Design review: a minibinder for a bacterial GIY-YIG domain-containing protein

The starting design was an 85-residue minibinder, modelled along an exposed strand of a bacterial GIY-YIG domain-containing protein. All structures were predicted, and every effect on binding was a computational judgement of the modelled interface, not a measurement.

Target: MHYVYILKSEKDNRLYIGYSSDLKNRIKDHNEGLVGATKHRRPLELIYYEAYNDKKLAREREIQLKKFGSSYQGLIKRLKLK

Starting design: SDEDDDALIEFGVKQALELPPNTTVVIAGPPDGDGEIDAQEFEPGMSKKEILRALRRKIRKSKKRKRLHRFWRRFYRRYKRAISQ

The predicted pose of the binder on its target:
């Protein structure tokens, strides 16, 4: 299975958007400081994820969210700025 | 494939049976050829009744998309069976 996920940094209150085929271990890697993009932003909370049975769809969704356009803005509104 | 759909249904039903307290979970149904994703969102604190209602809505709205309709029907039946144990 393929996951598109959003972490919230408790340090800076900003979000991180990612993709993984192993969500549990990936979140662990983030909080253990093994991911360069987030190691100085720890701790990180998993607030949202989408599960797909198709890698291409998950990767395309990640790309759309990382544009920070209407897809992202609509999602952030639904999550009520958690 | 049906096997991939089964794996996602099993995962999604497990999540729906015990929702994470602070995480919104989305299960994306299989594609139906136009690239648009049909997905079900499960928010923290949704009740079994709310989940059943949401799944019945997915079944109703997917009637014209054969693979997606079968996916949501199978999800619903598996979830309903699990909560009756």
């Amino acid at each position: 299975m393929h996951y598109v996920y959003i972490l919230k940094s408790e340090k800076d209150n900003r979000l991180y958007i990612g993709y993984s085929s192993d969500l549990k271990n990936r979140i662990k890697d983030h909080n253990e400081g093994l991911v360069g993009a987030t190691k100085h932003r720890r701790p990180l909370e998993l607030i949202y994820y989408e599960a797909y049975n198709d890698k291409k769809l998950a990767r395309e969704r990640e790309i759309q969210l990382k544009k920070f356009g209407s897809s992202y803005q609509g999602l952030i509104k639904r999550l009520k700025l958690k | 494939s049906d096997e991939d759909d089964d794996a996602l249904i099993e995962f999604g039903v497990k999540q729906a049976l015990e929702l994470p307290p602070n995480t919104t979970v989305v299960i994306a149904g299989p594609p139906d050829g136009d690239g648009e994703i049909d997905a079900q969102e499960f928010e923290p604190g949704m009740s079994k009744k709310e989940i059943l209602r949401a799944l019945r809505r997915k079944i109703r709205k997917s009637k014209k998309r054969k693979r997606l309709h079968r996916f949501w029907r199978r999800f619903y039946r598996r979830y309903k069976r699990a909560i009756s144990q």

The binder's first strand paired with the target's through backbone hydrogen bonds, from T24, V26 and A28 to target I47, Y49 and A51. Just ahead of that strand, T23 hydrogen-bonded to the backbone of target L46. The binder's first helix lay alongside, with D4 and D5 at target N53, L8 and F11 over target M1 and A51, and Q15 hydrogen-bonded to target Y49. Further out, binder P31 and I37 touched target L57, and binder E41 formed a salt bridge with target R78.

Variant 1. Carrying F11L, the binder was predicted to bind far less well than the starting design. In the first helix, F11 had covered target M1, Y3, Y49 and A51; with leucine, the binder could not be placed reliably. Leucine is hydrophobic too, but probably could not replace a flat ring on this tyrosine-rich patch.

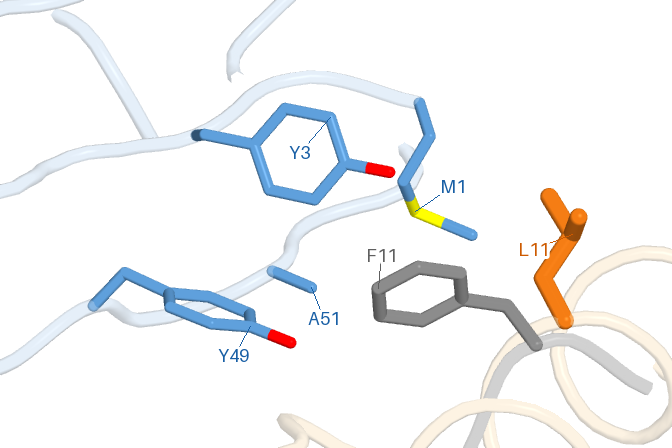
F11L beside target M1, Y3, Y49 and A51, with the old side chain gray, the new one orange and target residues blue. Dashes in these pictures mark polar contacts in a single prediction; the description keeps to bonds found in a majority of the models.

Variant 2. The modelled interface after F11K was plausibly far less stable. Again no dependable pose emerged. Lysine removed the ring and brought a flexible, charged chain to a largely nonpolar patch, a likely mismatch.

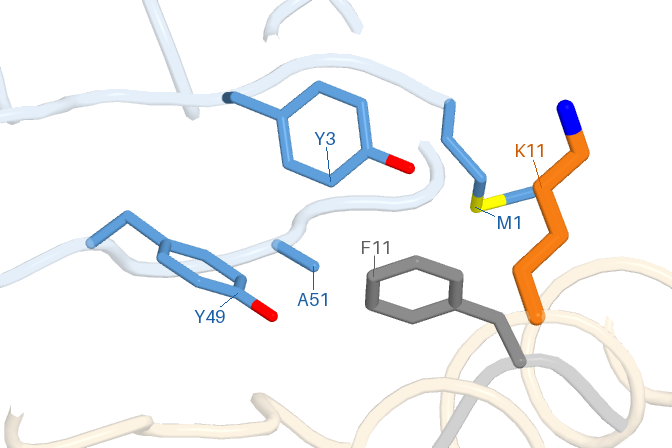
F11K with target M1, Y3, Y49 and A51.

Variant 3. V25P, A28L and E41D together appeared to compromise predicted binding severely. V25 had rested on target Y49, A28 on target Y52, and E41 had reached target R78, but the new complex was too uncertain to read. Proline disrupts strands, leucine needs more room than alanine, and aspartate is shorter than glutamate, so any could have contributed.

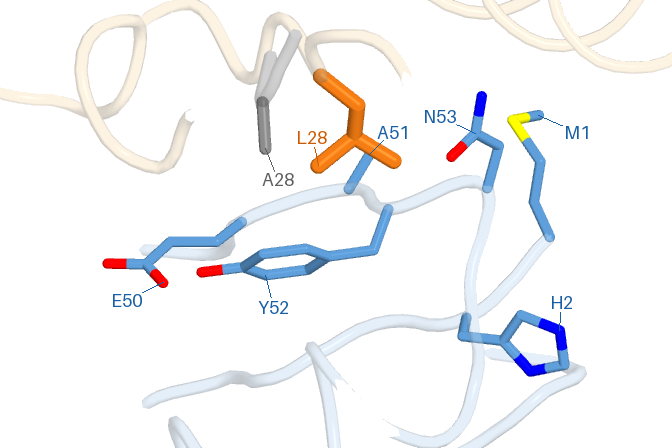
A28L, laid onto the earlier design's pose, with target M1, H2, E50, A51, Y52 and N53.

Variant 4. With A28Y and E41Q, predicted binding was greatly impaired. The binder had no settled position. A large ring may have crowded the end of the paired strand near target Y52, while glutamine gave up the charge that had complemented target R78. The effects could not be separated.

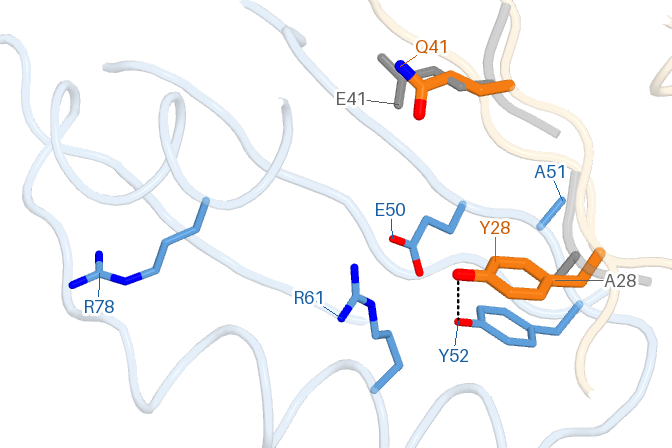
A28Y and E41Q with target E50, A51, Y52, R61 and R78.

Variant 5. After V26M, the modelled interface was plausibly less stable. Methionine kept valine's backbone bonds to target Y49 and A51 and its packing on target Y48 and E50, and also reached Y52. However, binder T23 lost touch with target Y48, suggesting that the longer side chain unsettled the strand's fit.

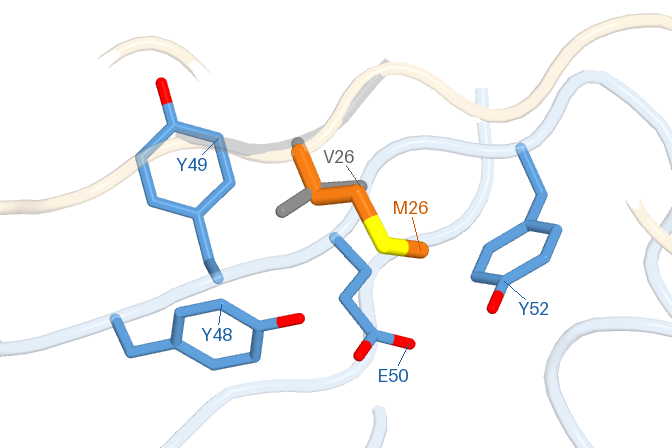
V26M with target Y48, Y49, E50 and Y52.

Variant 6. F11L, T23S and K63R appeared to weaken predicted binding sharply. No reliable pose remained. Serine lacked the methyl group of T23, which had nestled against target L46 through Y49, and loop residue K63 had made no lasting contact. F11L had been similarly damaging alone, so little could be learned about the other changes.

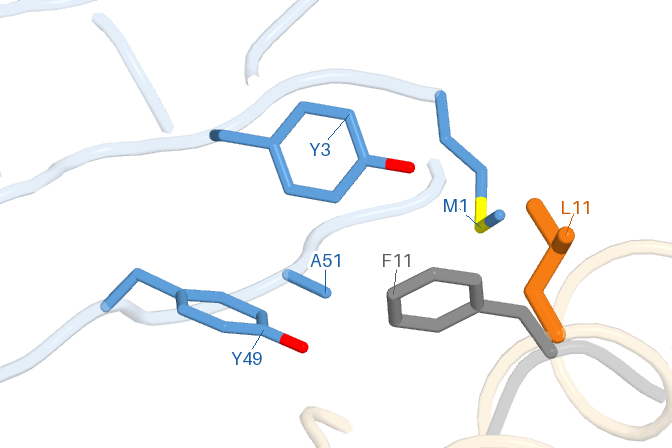
F11L, laid onto the earlier design's pose, with target M1, Y3, Y49 and A51.

Variant 7. Carrying V25I, A28N and E41R, the binder was much poorer in predicted binding. Its placement was uncertain. Isoleucine added bulk at target Y49 and asparagine added polarity at target Y52. Arginine turned the attraction to target R78 into a likely repulsion, though this change was not isolated.

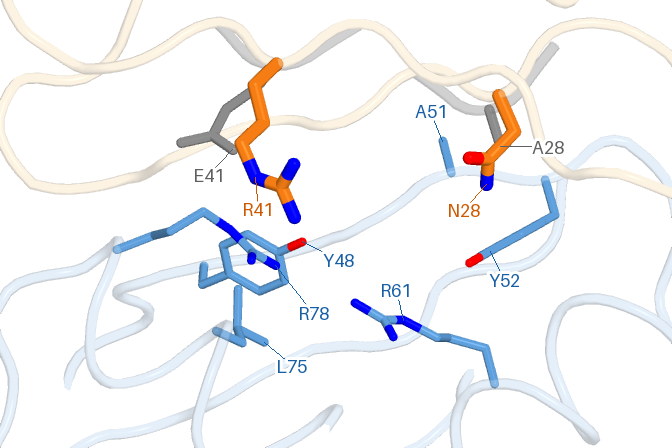
A28N and E41R with target Y48, A51, Y52, R61, L75 and R78.

Variant 8. The computed interface after F11N, T24F and V25W was plausibly much less stable. The binder again found no convincing position. The helix lost its ring, while large rings replaced T24, which had lain against target Y48 and L79, and its neighbour V25. Lost packing and a crowded strand were both possible causes.

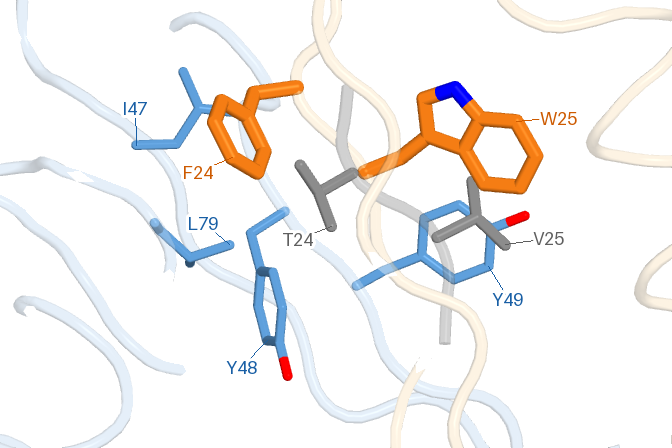
T24F and V25W with target I47, Y48, Y49 and L79.

Variant 9. G12I and I37G appeared to do heavy damage to predicted binding. No trustworthy complex resulted. G12 had no steady target contact, so isoleucine there may have disturbed the packing of the binder's own helix. Glycine at 37 removed the loop side chain that had leaned on target L57.

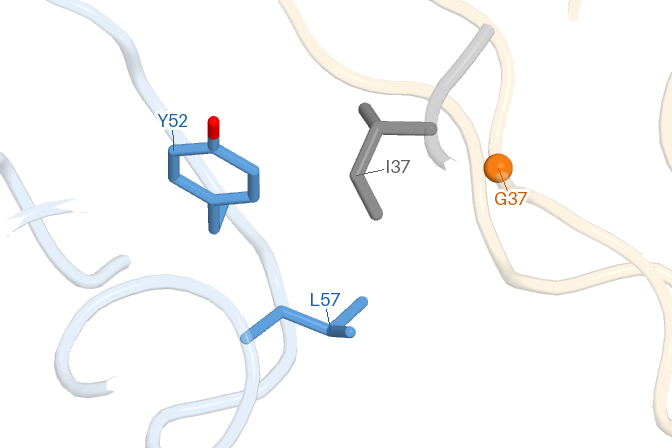
I37G with target Y52 and L57.

Variant 10. Carrying E43L, the binder was improved in predicted binding. Neither glutamate nor leucine at this loop position held a contact with the target, so the interface offered no explanation; an effect on the binder's own fold was possible. This became the working design.

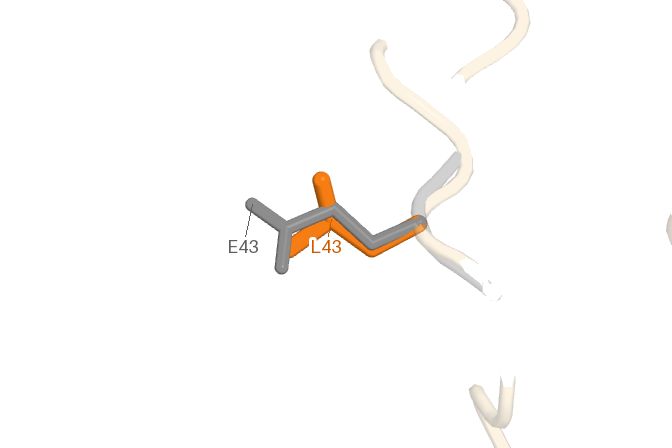
E43L, with no target residue close enough to be drawn.

Variant 11. After Q15E and P31N, the modelled interface was plausibly more stable. E15 kept the hydrogen bond to target Y49, and N31 touched target L57 as proline had. A carboxylate may accept a tyrosine's hydrogen bond more strongly than an amide does, but the unchanged contacts left the cause open. Both changes joined E43L in the working design.

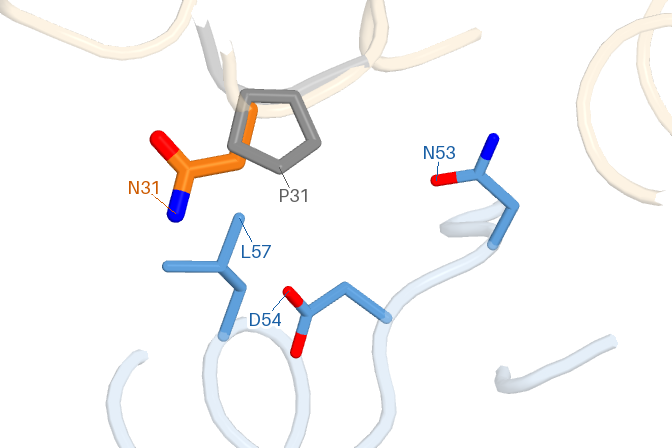
P31N with target N53, D54 and L57.

Variant 12. A7V and P30F appeared to compromise predicted binding badly. Helix position 7 only grazed target M1, before and after. P30 had brushed target N53, whereas F30 lay on target L57; binder N31 lost its contact there, and binder I37 gained one with target Y52. The ring may have rearranged the loop unfavorably.

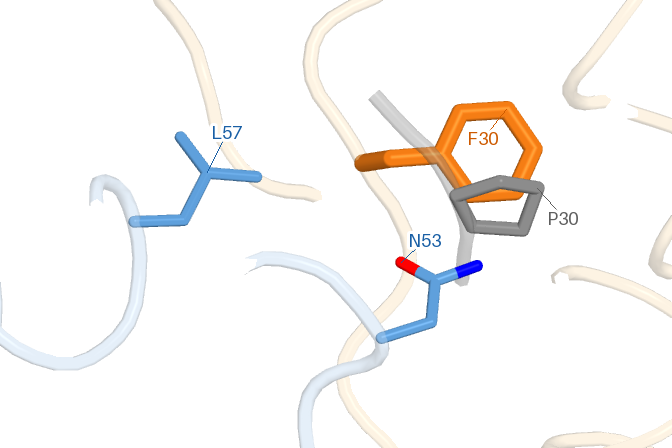
P30F with target N53 and L57.

Variant 13. With T23I and V26A, predicted binding was impaired relative to the working design. Isoleucine still touched target L46 and Y49, but lost threonine's hydrogen bond to the L46 backbone and its packing on I47 and Y48. A26 preserved valine's contacts, so the missing hydroxyl at 23 was the likelier cause.

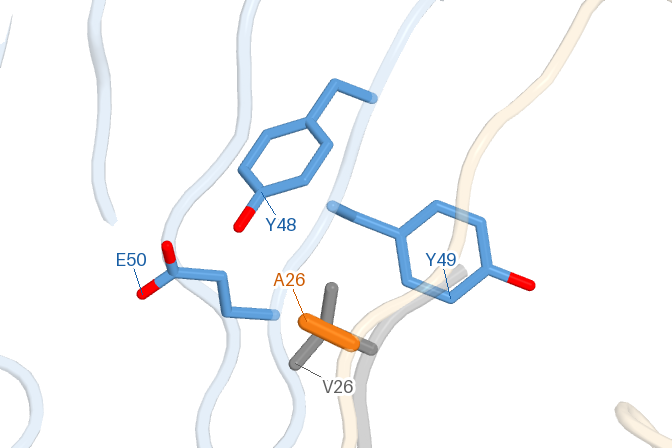
V26A with target Y48, Y49 and E50.

Variant 14. The modelled interface after V26Y was plausibly far less stable. Tyrosine retained the backbone bonds and the packing on target Y48 and E50, but binder T23 came away from target Y48 and binder D4 from target N53. As with methionine, extra bulk here seemed to disturb the fit elsewhere.

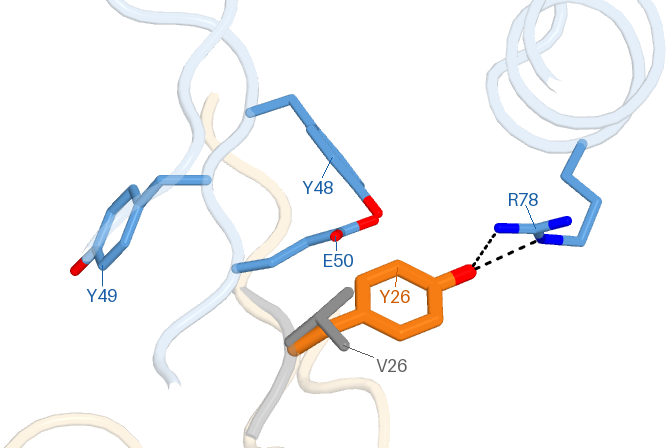
V26Y with target Y48, Y49, E50 and R78.

Variant 15. F11H, N22R and V26A appeared to boost predicted binding. Histidine kept a ring against target M1 and traded the rest of phenylalanine's packing for a hydrogen bond to target Y49. In the loop, N22 had only skimmed target E45, L46 and I47, whereas R22 lay against E45 and formed a salt bridge with it. A26 kept valine's contacts. Binder I37 gained target Y52, while T23 lost target Y49 and N31 lost target L57. The new polar pairings may have outweighed the lost packing, though no change could be credited alone. All three entered the working design.

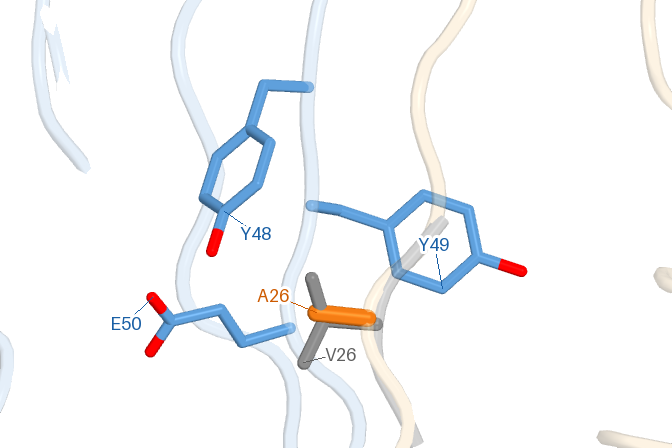
V26A with target Y48, Y49 and E50.

Variant 16. Carrying D4E, the binder was essentially unchanged in predicted binding. Aspartate had rested against target N53, which the longer glutamate scarcely reached. This contact near the start of the helix probably mattered little, and D4 stayed.

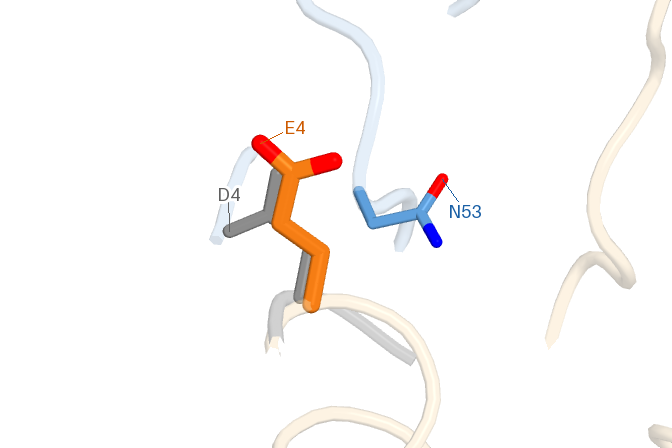
D4E with target N53.

Variant 17. After L8I, E15K and P30L, the computed interface was plausibly much less stable. I8 kept leucine's packing on target M1, A51 and Y52 but lost N53. K15 no longer hydrogen-bonded to target Y49, and L30, like proline, only brushed N53. Binder T23 regained target Y49. A looser hold by the helix was a reasonable, but unisolated, explanation.

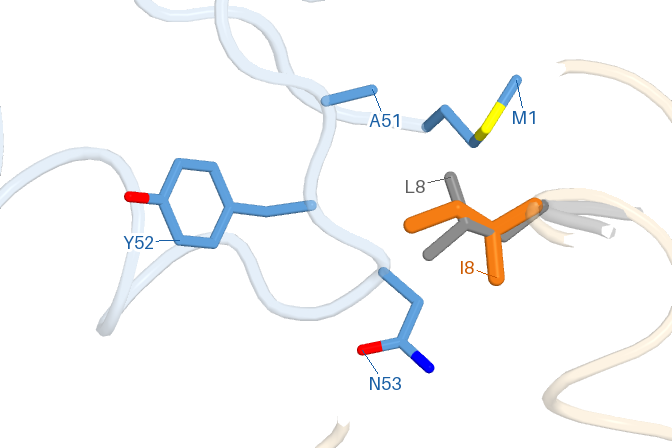
L8I with target M1, A51, Y52 and N53.

Variant 18. H11Y and A28M appeared to reduce predicted binding. Tyrosine kept the hydrogen bond to target Y49 and restored packing on target Y3, Y49 and A51. Methionine kept its backbone bond and spread across target E50, A51 and Y52. Binder T23 regained target Y49, but I37 lost target Y52, perhaps displaced by the methionine. Broader contact did not make a better design.

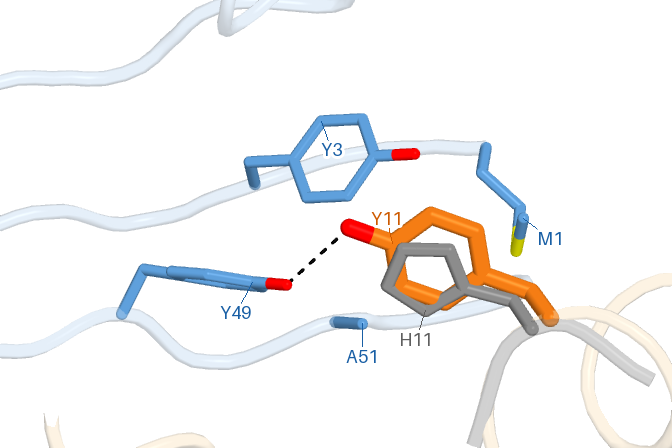
H11Y with target M1, Y3, Y49 and A51.

The best design was variant 15, carrying F11H, Q15E, N22R, V26A, P31N and E43L. Its interface was modelled with confidence, and it was predicted to bind far better than the starting design.

Final design: SDEDDDALIEHGVKEALELPPRTTVAIAGPNDGDGEIDAQEFLPGMSKKEILRALRRKIRKSKKRKRLHRFWRRFYRRYKRAISQ

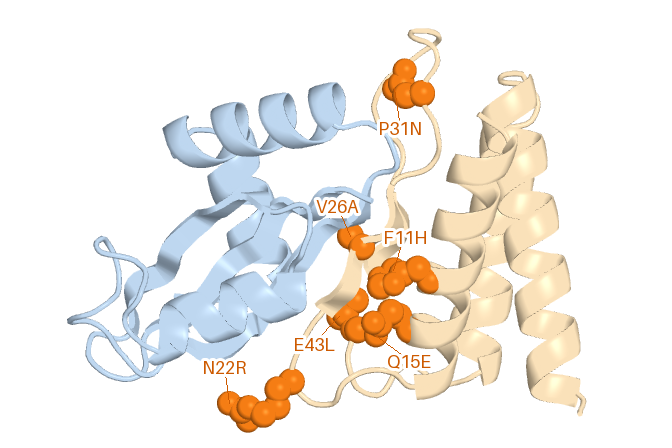
The final complex, with the target pale blue, the binder pale orange and side chains that differ from the start as orange spheres.

The predictions favored a binder strand paired to target I47 through A51 and lined with compact side chains: T24, V25, alanine or valine at 26, and A28. Ahead of it they favored T23, bonded to the backbone of target L46, and the best design added R22 opposite target E45. On the helix they favored L8 over target M1 and A51, a ring at 11, and a hydrogen-bond acceptor at 15 for target Y49; the best design used H11 and E15. It also retained I37 against target Y52 and L57 and the acidic E41 facing target R78, though neither was tested alone. L43 helped without a steady target contact.

The clearest things to avoid were leucine or lysine at binder position 11 and bulky side chains at 26. Enlarging 28, replacing T23 or P30, and altering E41 also went with poorer predicted binding, but always alongside other changes.